# A nanobody against a DUF7661 protein

Our target was a DUF7661 domain-containing protein from Gammaproteobacteria, possibly a single domain of the full protein.

Here is its sequence: MKPKAAVQRFYYDVFGSTMRADRVSGQWQLFRVSAEGKSSRVGDISIPDDMQEVELITFLDDMFHEYASPTNNRVKKRR

And here is the starting nanobody: EVQLVESGGGLVQAGGSLRLSCVASGIDLSKDRMAWYRQPPGNERDWVATIRGKMYRLADSVKGRFTVSRDNAKNTLYLQMNSLEPEDTATYYCWDNEGDIWGQGTLVTVSS

Predicted structure:
Amino acid sequence: MKPKAAVQRFYYDVFGSTMRADRVSGQWQLFRVSAEGKSSRVGDISIPDDMQEVELITFLDDMFHEYASPTNNRVKKRR
Amino acid sequence: EVQLVESGGGLVQAGGSLRLSCVASGIDLSKDRMAWYRQPPGNERDWVATIRGKMYRLADSVKGRFTVSRDNAKNTLYLQMNSLEPEDTATYYCWDNEGDIWGQGTLVTVSS
């Protein structure tokens, strides 16, 4: 019986919205996370497979920058 | 001098397709964050798409119908628009984030 691969999950505050990036089998998957804890897949975005975890904050800032406002002007890592 | 020049707009029937081009001069687009915005008549500019390198994102309103791409050899950004709807009628602008430079815009009119 093979052990299941560990799923690495990283949470971000993306200009006021909570998003979760999952590292699964050498790929990144991105999810919006509601206040109730429900996740929905973000499927209209390209994420390079070789992107490192430390690069995610800049990537999210770039790709979602249209959400920026004077009061929410950057992406923050949660925890 | 740095310039962005959009072209490819015009009148098209609903369900049709257009490809917009944004040709840059005076800068190299290959590493810049570039975007397409559109301004419907009488409304504010709305974000349509962002591209940097191999990374891109599209607005939900155009998902599955539009694609964004870049040809580095021609220093040109593209917006392919398929399955056009009257609600897509707008002046389309390209934007270079690093220089905060906008093109003059190209008008797209989609008739029903």

The site on the target combined a loop, carrying Asp44, Ile45, Ser46 and Pro48, with a helical surface of Phe59 and Asp62 through Tyr67. Arg32 lay on a nearby strand. So picture a hydrophobic patch bordered by acidic side chains, which the nanobody met mostly through CDR2.

Every effect here came from how a computer model judged a predicted structure, and none was confirmed by experiment. Numbering is sequential along each chain, with no antibody scheme. Each mutant carried two mutations in the nanobody and was compared with the best design so far, which I'll call the working design.

## CDR2 across the loop and helix

We began with Arg52→Ala and Met55→Leu, a pair predicted to lower affinity sharply. Binder Arg52 had formed a salt bridge with target Asp62, while binder Met55 had nestled against target Pro48, Phe59 and Met63. The mutant could not be placed reliably, so there were no new contacts to inspect. Alanine cannot make that bridge, though the branched leucine may also have contributed.

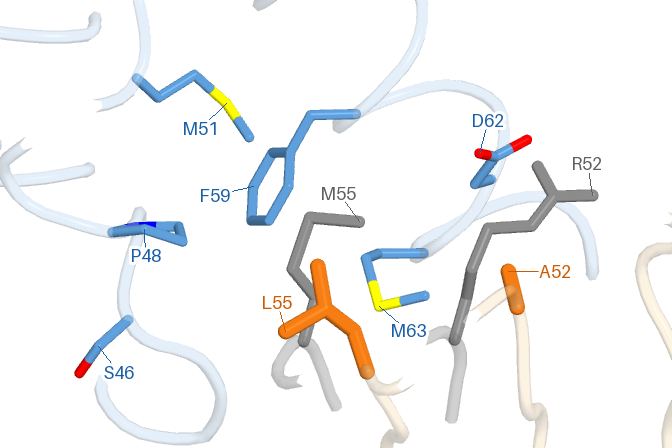
Met55→Leu and Arg52→Ala near target Pro48, Phe59 and Asp62, with old side chains gray, new ones orange and target residues blue. Each close-up shows one of several predicted models, with close polar atoms joined by dashes; only those that persist from model to model count as bonds in the text.

Next came Arg33→Ser with Tyr56→Trp, modelled as a better binder than the working design. In CDR1, serine still touched target Asp62, but gave up arginine's salt bridge to it and the contact with target His65. In CDR2, tryptophan kept tyrosine's main-chain hydrogen bond with target Ser46 and spread its packing from that residue to Asp44 and Ile45.

Elsewhere, binder Thr50 reached target Met63 and binder Lys63 gained a salt bridge to target Asp44, although binder Glu98 came near the like-charged target Asp62. The broader ring plausibly helped by covering more loop, but neither mutation was tested alone. Both were carried forward.

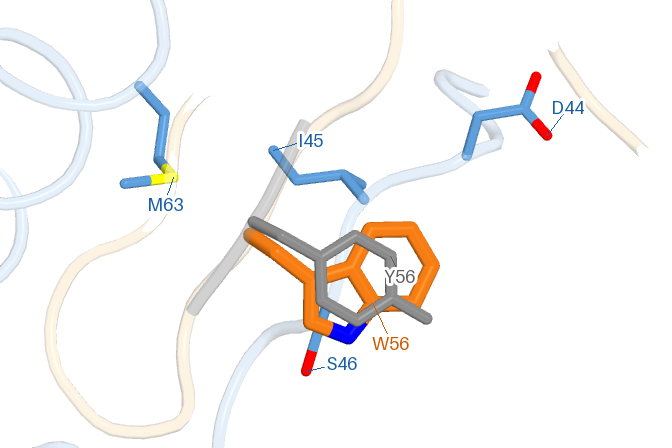
Tyr56→Trp beside target Asp44, Ile45 and Ser46.

For Trp56→Tyr with Arg57→Met, the computed consequence was much weaker binding. Consider what binder Arg57 had been doing: it lay against target Ile45, Met63 and Phe64, hydrogen-bonded to the Met63 backbone and formed a salt bridge with Glu66, all despite the nearby positive charge of target Arg32. No dependable complex emerged, but methionine presumably offered only the greasy part of that job, while tyrosine shrank the neighbouring ring again.

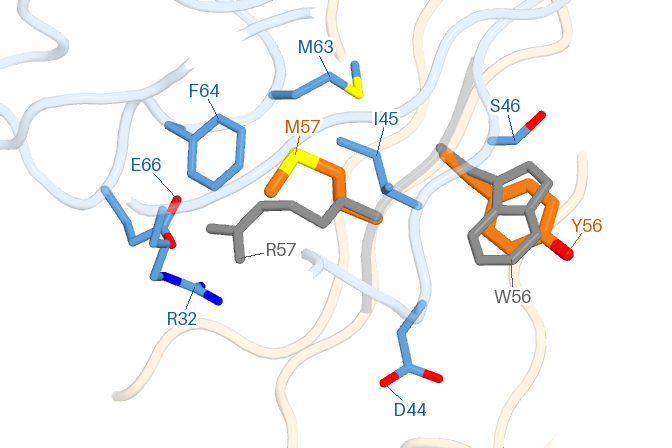
Trp56→Tyr and Arg57→Met overlaid on the earlier pose, near target Ser46, Met63 and Glu66.

In the predictions, Met55→Arg with Arg57→Tyr appeared to compromise binding severely. The mutant's position was uncertain. I would infer that it put a charge where methionine had met the target's hydrophobic patch, while removing the charge that had paired with target Glu66.

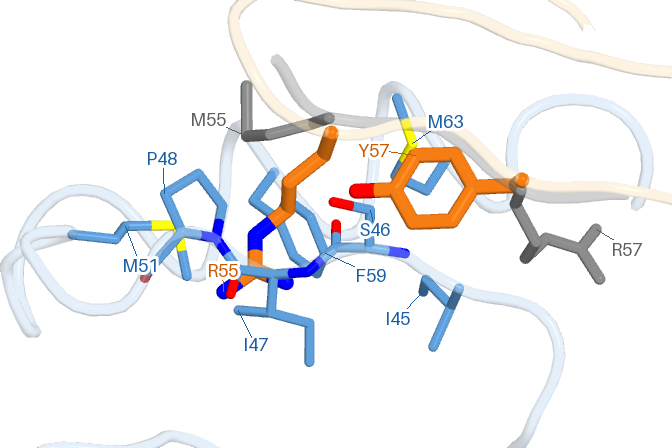
Met55→Arg and Arg57→Tyr on the earlier pose, near target Ile45, Pro48 and Phe59.

The mutant with Arg52→Asn and Arg57→Trp was expected to bind far more weakly than the working design. It found no convincing orientation, perhaps because two neutral side chains could not replace the salt bridges to target Asp62 and Glu66.

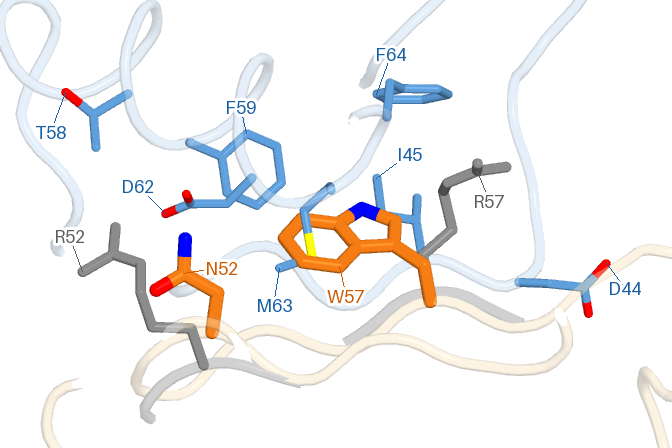
Arg52→Asn and Arg57→Trp on the earlier pose, beside target Asp62, Met63 and Phe64.

Arg57→Lys with Trp95→Tyr was classed as strongly lowering predicted affinity, and its geometry stayed unresolved. Lysine kept the charge but lacked arginine's flat, hydrogen-bonding guanidinium group. That may have mattered, but so may shrinking binder Trp95, the CDR3 residue that had rested against target His65.

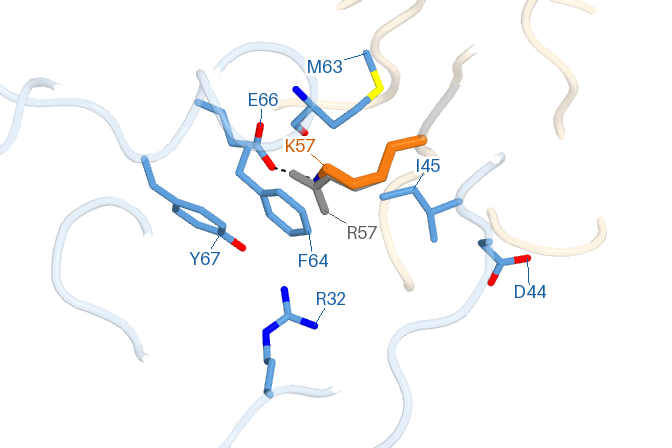
Arg57→Lys among target Arg32, Met63, Phe64 and Glu66.

## Around the target's helical face

With Arg52→Leu and Trp56→His, the nanobody was modelled as a far worse binder than the working design. The new contacts could not be trusted. Chemically, leucine had no charge to offer target Asp62, and histidine had less surface than tryptophan to lay over the target loop.

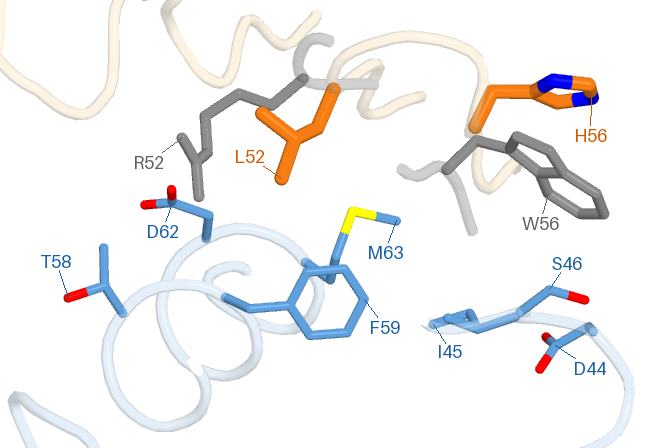
Arg52→Leu and Trp56→His near target Ile45, Ser46 and Asp62.

The predicted result of Thr50→Tyr with Met55→Val was greatly weakened binding. Both original side chains had touched target Met63, and the mutant had no clear placement. A bulky tyrosine may have crowded the helix, or the shorter valine may have lost reach; this pair alone could not tell us.

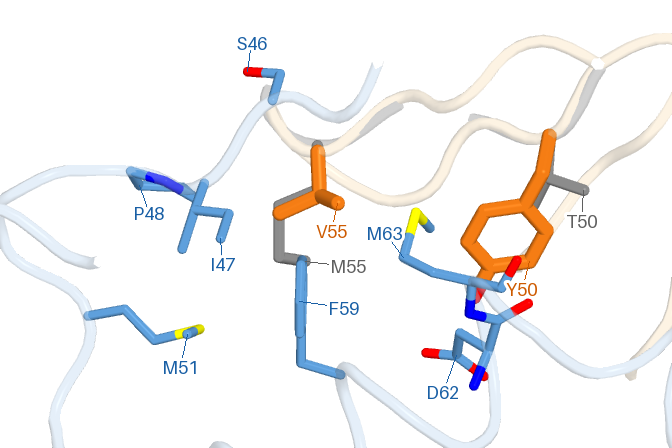
Thr50→Tyr and Met55→Val overlaid on the earlier pose, near target Pro48, Phe59 and Met63.

By the calculations, Arg52→Lys with Arg57→Trp seemed to damage binding badly, leaving no credible complex. Lysine might still have paired with target Asp62, but tryptophan could not have preserved the salt bridge to target Glu66.

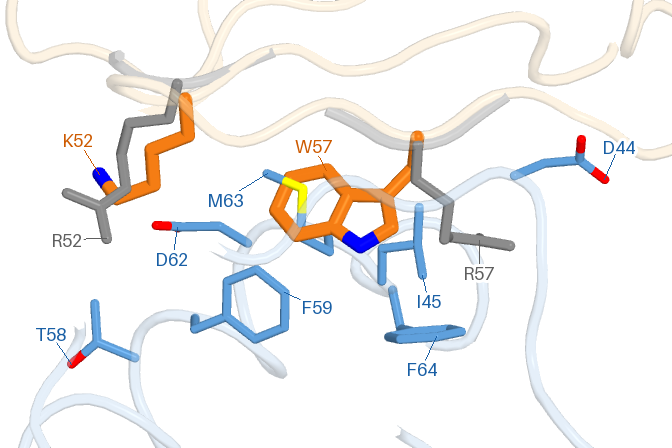
Arg52→Lys and Arg57→Trp on the earlier pose, beside target Ile45, Asp62 and Phe64.

Leu29→Ile with Arg57→Tyr was expected to give much weaker binding than the working design, and its placement was doubtful. Binder Leu29, in CDR1, had made no consistent contact with the target. Suspicion therefore fell on losing arginine's many interactions, although an effect on CDR1 shape remained possible.

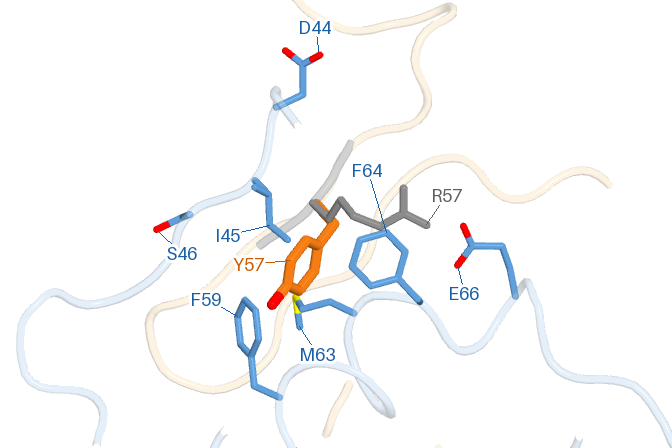
Arg57→Tyr on the earlier pose, among target Ile45, Met63, Phe64 and Glu66.

Arg57→Glu with Trp95→Ile registered as a large loss in computed affinity. Without a reliable structure, we can only infer why. Glutamate might have suited target Arg32, but it probably repelled target Glu66, and isoleucine removed the ring that had met target His65.

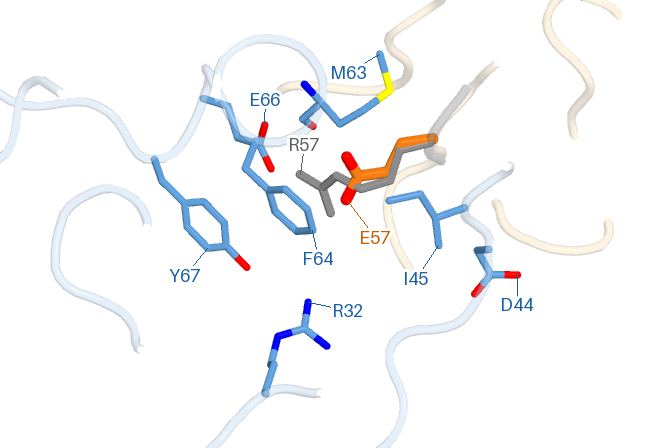
Arg57→Glu on the earlier pose, near target Arg32, Glu66 and Tyr67.

Ser33→Gly with Arg52→Asn made a far worse predicted binder than the working design, and here we could inspect the contacts. Glycine replaced serine's packing on target Asp62 with a backbone hydrogen bond. Asparagine still touched that aspartate, but through a hydrogen bond in place of the salt bridge.

Binder Trp56 lost target Asp44 and Ile45, and binder Lys54 lost its backbone hydrogen bond to target Ser46. Binder Met55 gained target Ile45 and Ser46, and binder Asn97 hydrogen-bonded to target Asp61. My reading is that these gains could not repay the lost charge pair and loop coverage.

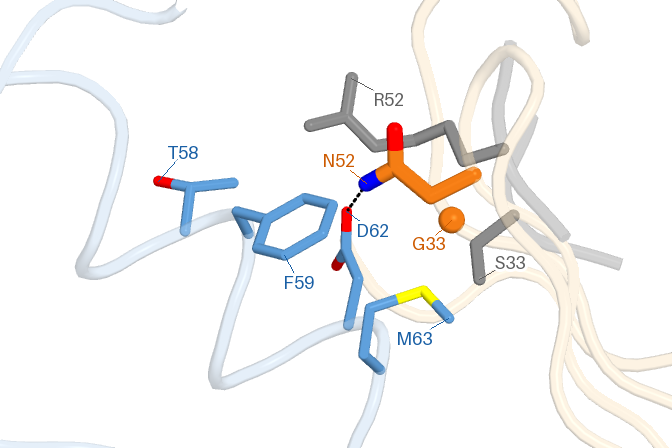
Ser33→Gly and Arg52→Asn beside target Phe59, Asp62 and Met63.

For Ser33→Leu with Met55→Val, the modelled consequence was stronger binding. Leucine kept serine's contact with target Asp62 and also reached target His65, which gained a hydrogen bond from binder Asn97. Valine, though shorter than methionine, still met target Pro48, Phe59 and Met63. Binder Lys54 and Trp56 each lost a hydrogen bond to target Ser46, although Trp56 kept its backbone bonding, and binder Lys63 lost its salt bridge to target Asp44.

Fuller packing along the helix may have outweighed those losses, though the credit belonged to the pair. Since valine was acceptable here, tyrosine became the likelier culprit in the earlier Thr50→Tyr mutant. Leu33 and Val55 joined Trp56 in the working design.

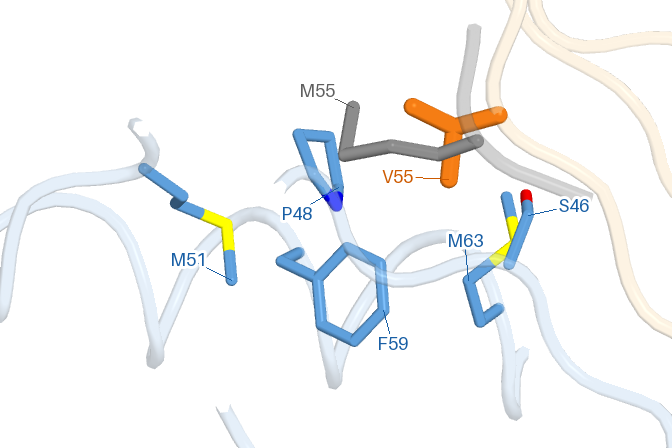
Met55→Val beside target Pro48, Phe59 and Met63.

## The hydrophobic patch and the loop edge

In the model, Arg52→Val with Trp56→Ile appeared to undermine binding severely, and no settled arrangement emerged. Valine could not form a salt bridge with target Asp62, and isoleucine probably covered less of the target loop than the flat indole ring had.

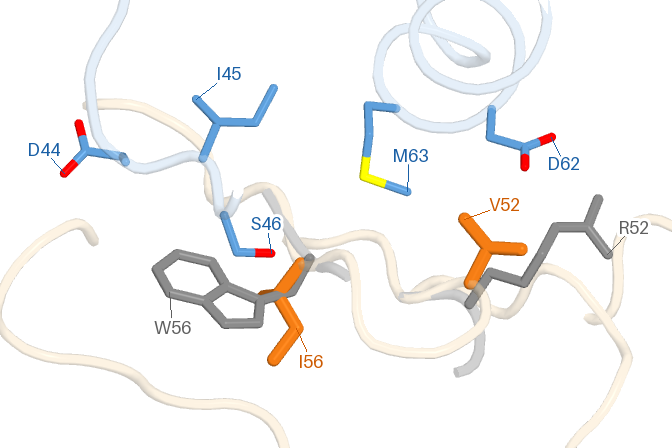
Arg52→Val and Trp56→Ile on the earlier pose, near target Ile45, Ser46 and Asp62.

From Arg52→Phe with Val55→Arg, the prediction was much weaker binding than the working design, with no trustworthy placement. Notice that net charge was unchanged. Its location plausibly mattered more, since the mutations took arginine away from target Asp62 and put one where valine had met nonpolar side chains.

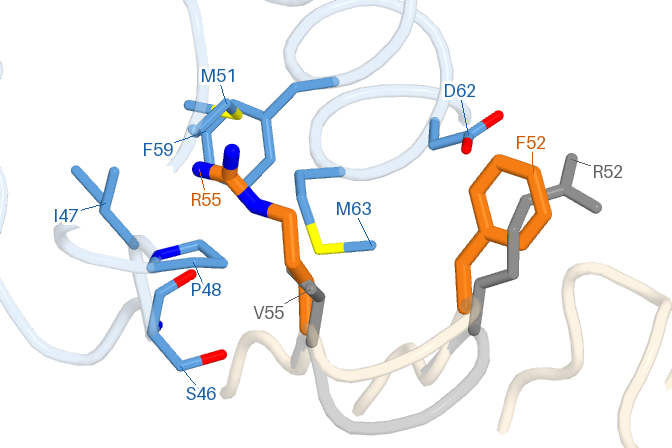
Arg52→Phe and Val55→Arg on the earlier pose, beside target Pro48, Phe59 and Asp62.

Trp56→Lys with Leu58→His was marked by a steep fall in predicted affinity. The original residues had packed along the target loop and paired backbone to backbone with its Ser46 and Asp44, respectively. The new contacts were undetermined, but the more polar side chains may have supported that pairing poorly.

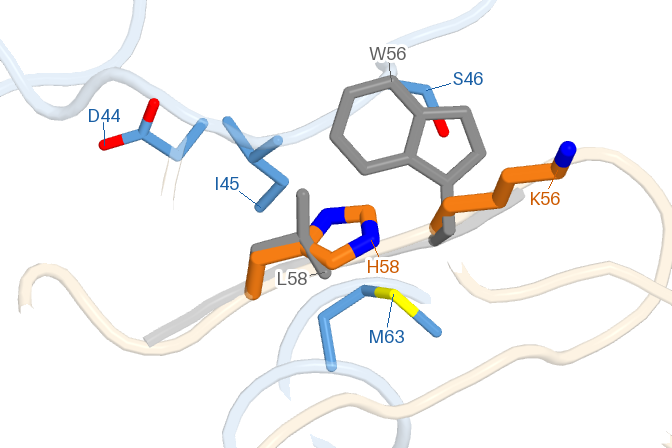
Trp56→Lys and Leu58→His on the earlier pose, along target Asp44, Ile45 and Ser46.

With Thr50→Met and Val55→Leu, we had a far worse computed binder than the working design. Binder Thr50 had only grazed target Asp62 and Met63, while binder Val55 sat on the hydrophobic patch. Both replacements were larger, so crowding was conceivable, but with no reliable complex the contacts did not explain the loss.

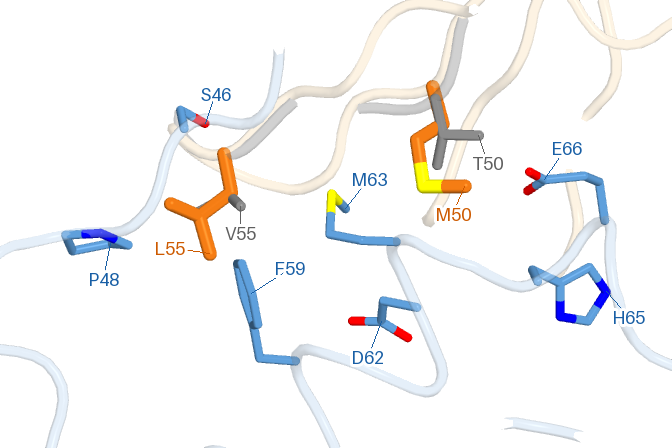
Thr50→Met and Val55→Leu on the earlier pose, near target Phe59, Asp62 and Met63.

As modelled, Leu33→Ile with Trp56→Ile seemed to impair binding heavily, leaving the orientation uncertain. Branching closer to the backbone might have cost binder position 33 its reach to target His65, while position 56 again lost its broad ring.

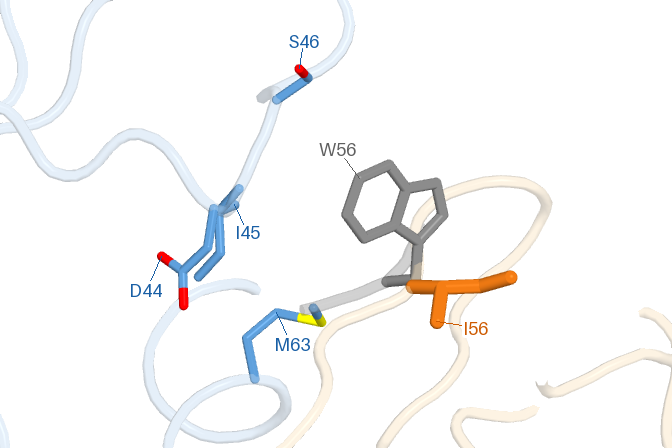
Trp56→Ile beside target Asp44, Ile45 and Ser46.

The Trp56→His and Arg57→Val mutant was expected to bind far more weakly than the working design. It could not be positioned with confidence. Histidine likely covered less loop, and valine had neither the length nor the charge to span target Ile45, Phe64 and Glu66 as arginine had.

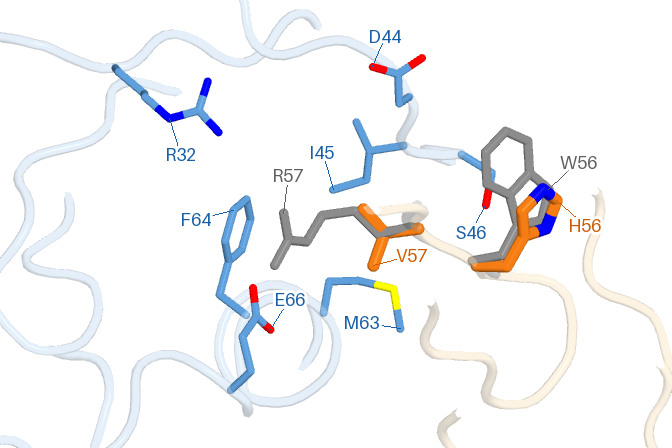
Trp56→His and Arg57→Val on the earlier pose, near target Ile45, Phe64 and Glu66.

## The whole interface

The best design overall differed from the start by Arg33→Leu, Met55→Val and Tyr56→Trp. Its predicted binding was far better, and its interface was modelled with confidence.

Here is its sequence: EVQLVESGGGLVQAGGSLRLSCVASGIDLSKDLMAWYRQPPGNERDWVATIRGKVWRLADSVKGRFTVSRDNAKNTLYLQMNSLEPEDTATYYCWDNEGDIWGQGTLVTVSS

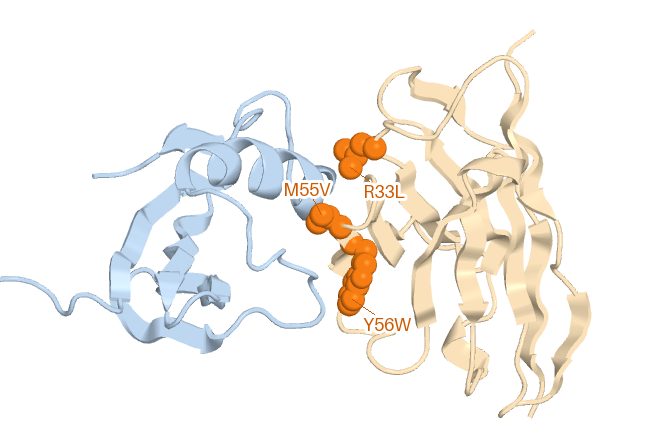
The whole final complex, with the target pale blue, the binder pale orange and side chains that differ from the start as orange spheres.

So what did this target want from a binder? The predictions favored arginine at binder position 52, facing target Asp62, and at 57, where one side chain crossed hydrophobic surface and reached target Glu66. They favored tryptophan at binder 56 and leucine at 58, with their backbones paired to the target loop. On the hydrophobic patch they accepted valine or methionine at binder 55, the best combination being valine with leucine at 33. Binder Trp95 and Asn97 joined that leucine around target His65, and framework Trp47 rested on target Glu66.

The predictions argued against replacing either arginine, even with lysine, and against shrinking binder Trp56 or Trp95, enlarging Thr50, or putting arginine or leucine at 55. Because every mutation came with a partner, take those warnings as patterns across pairs, with no single substitution tested on its own.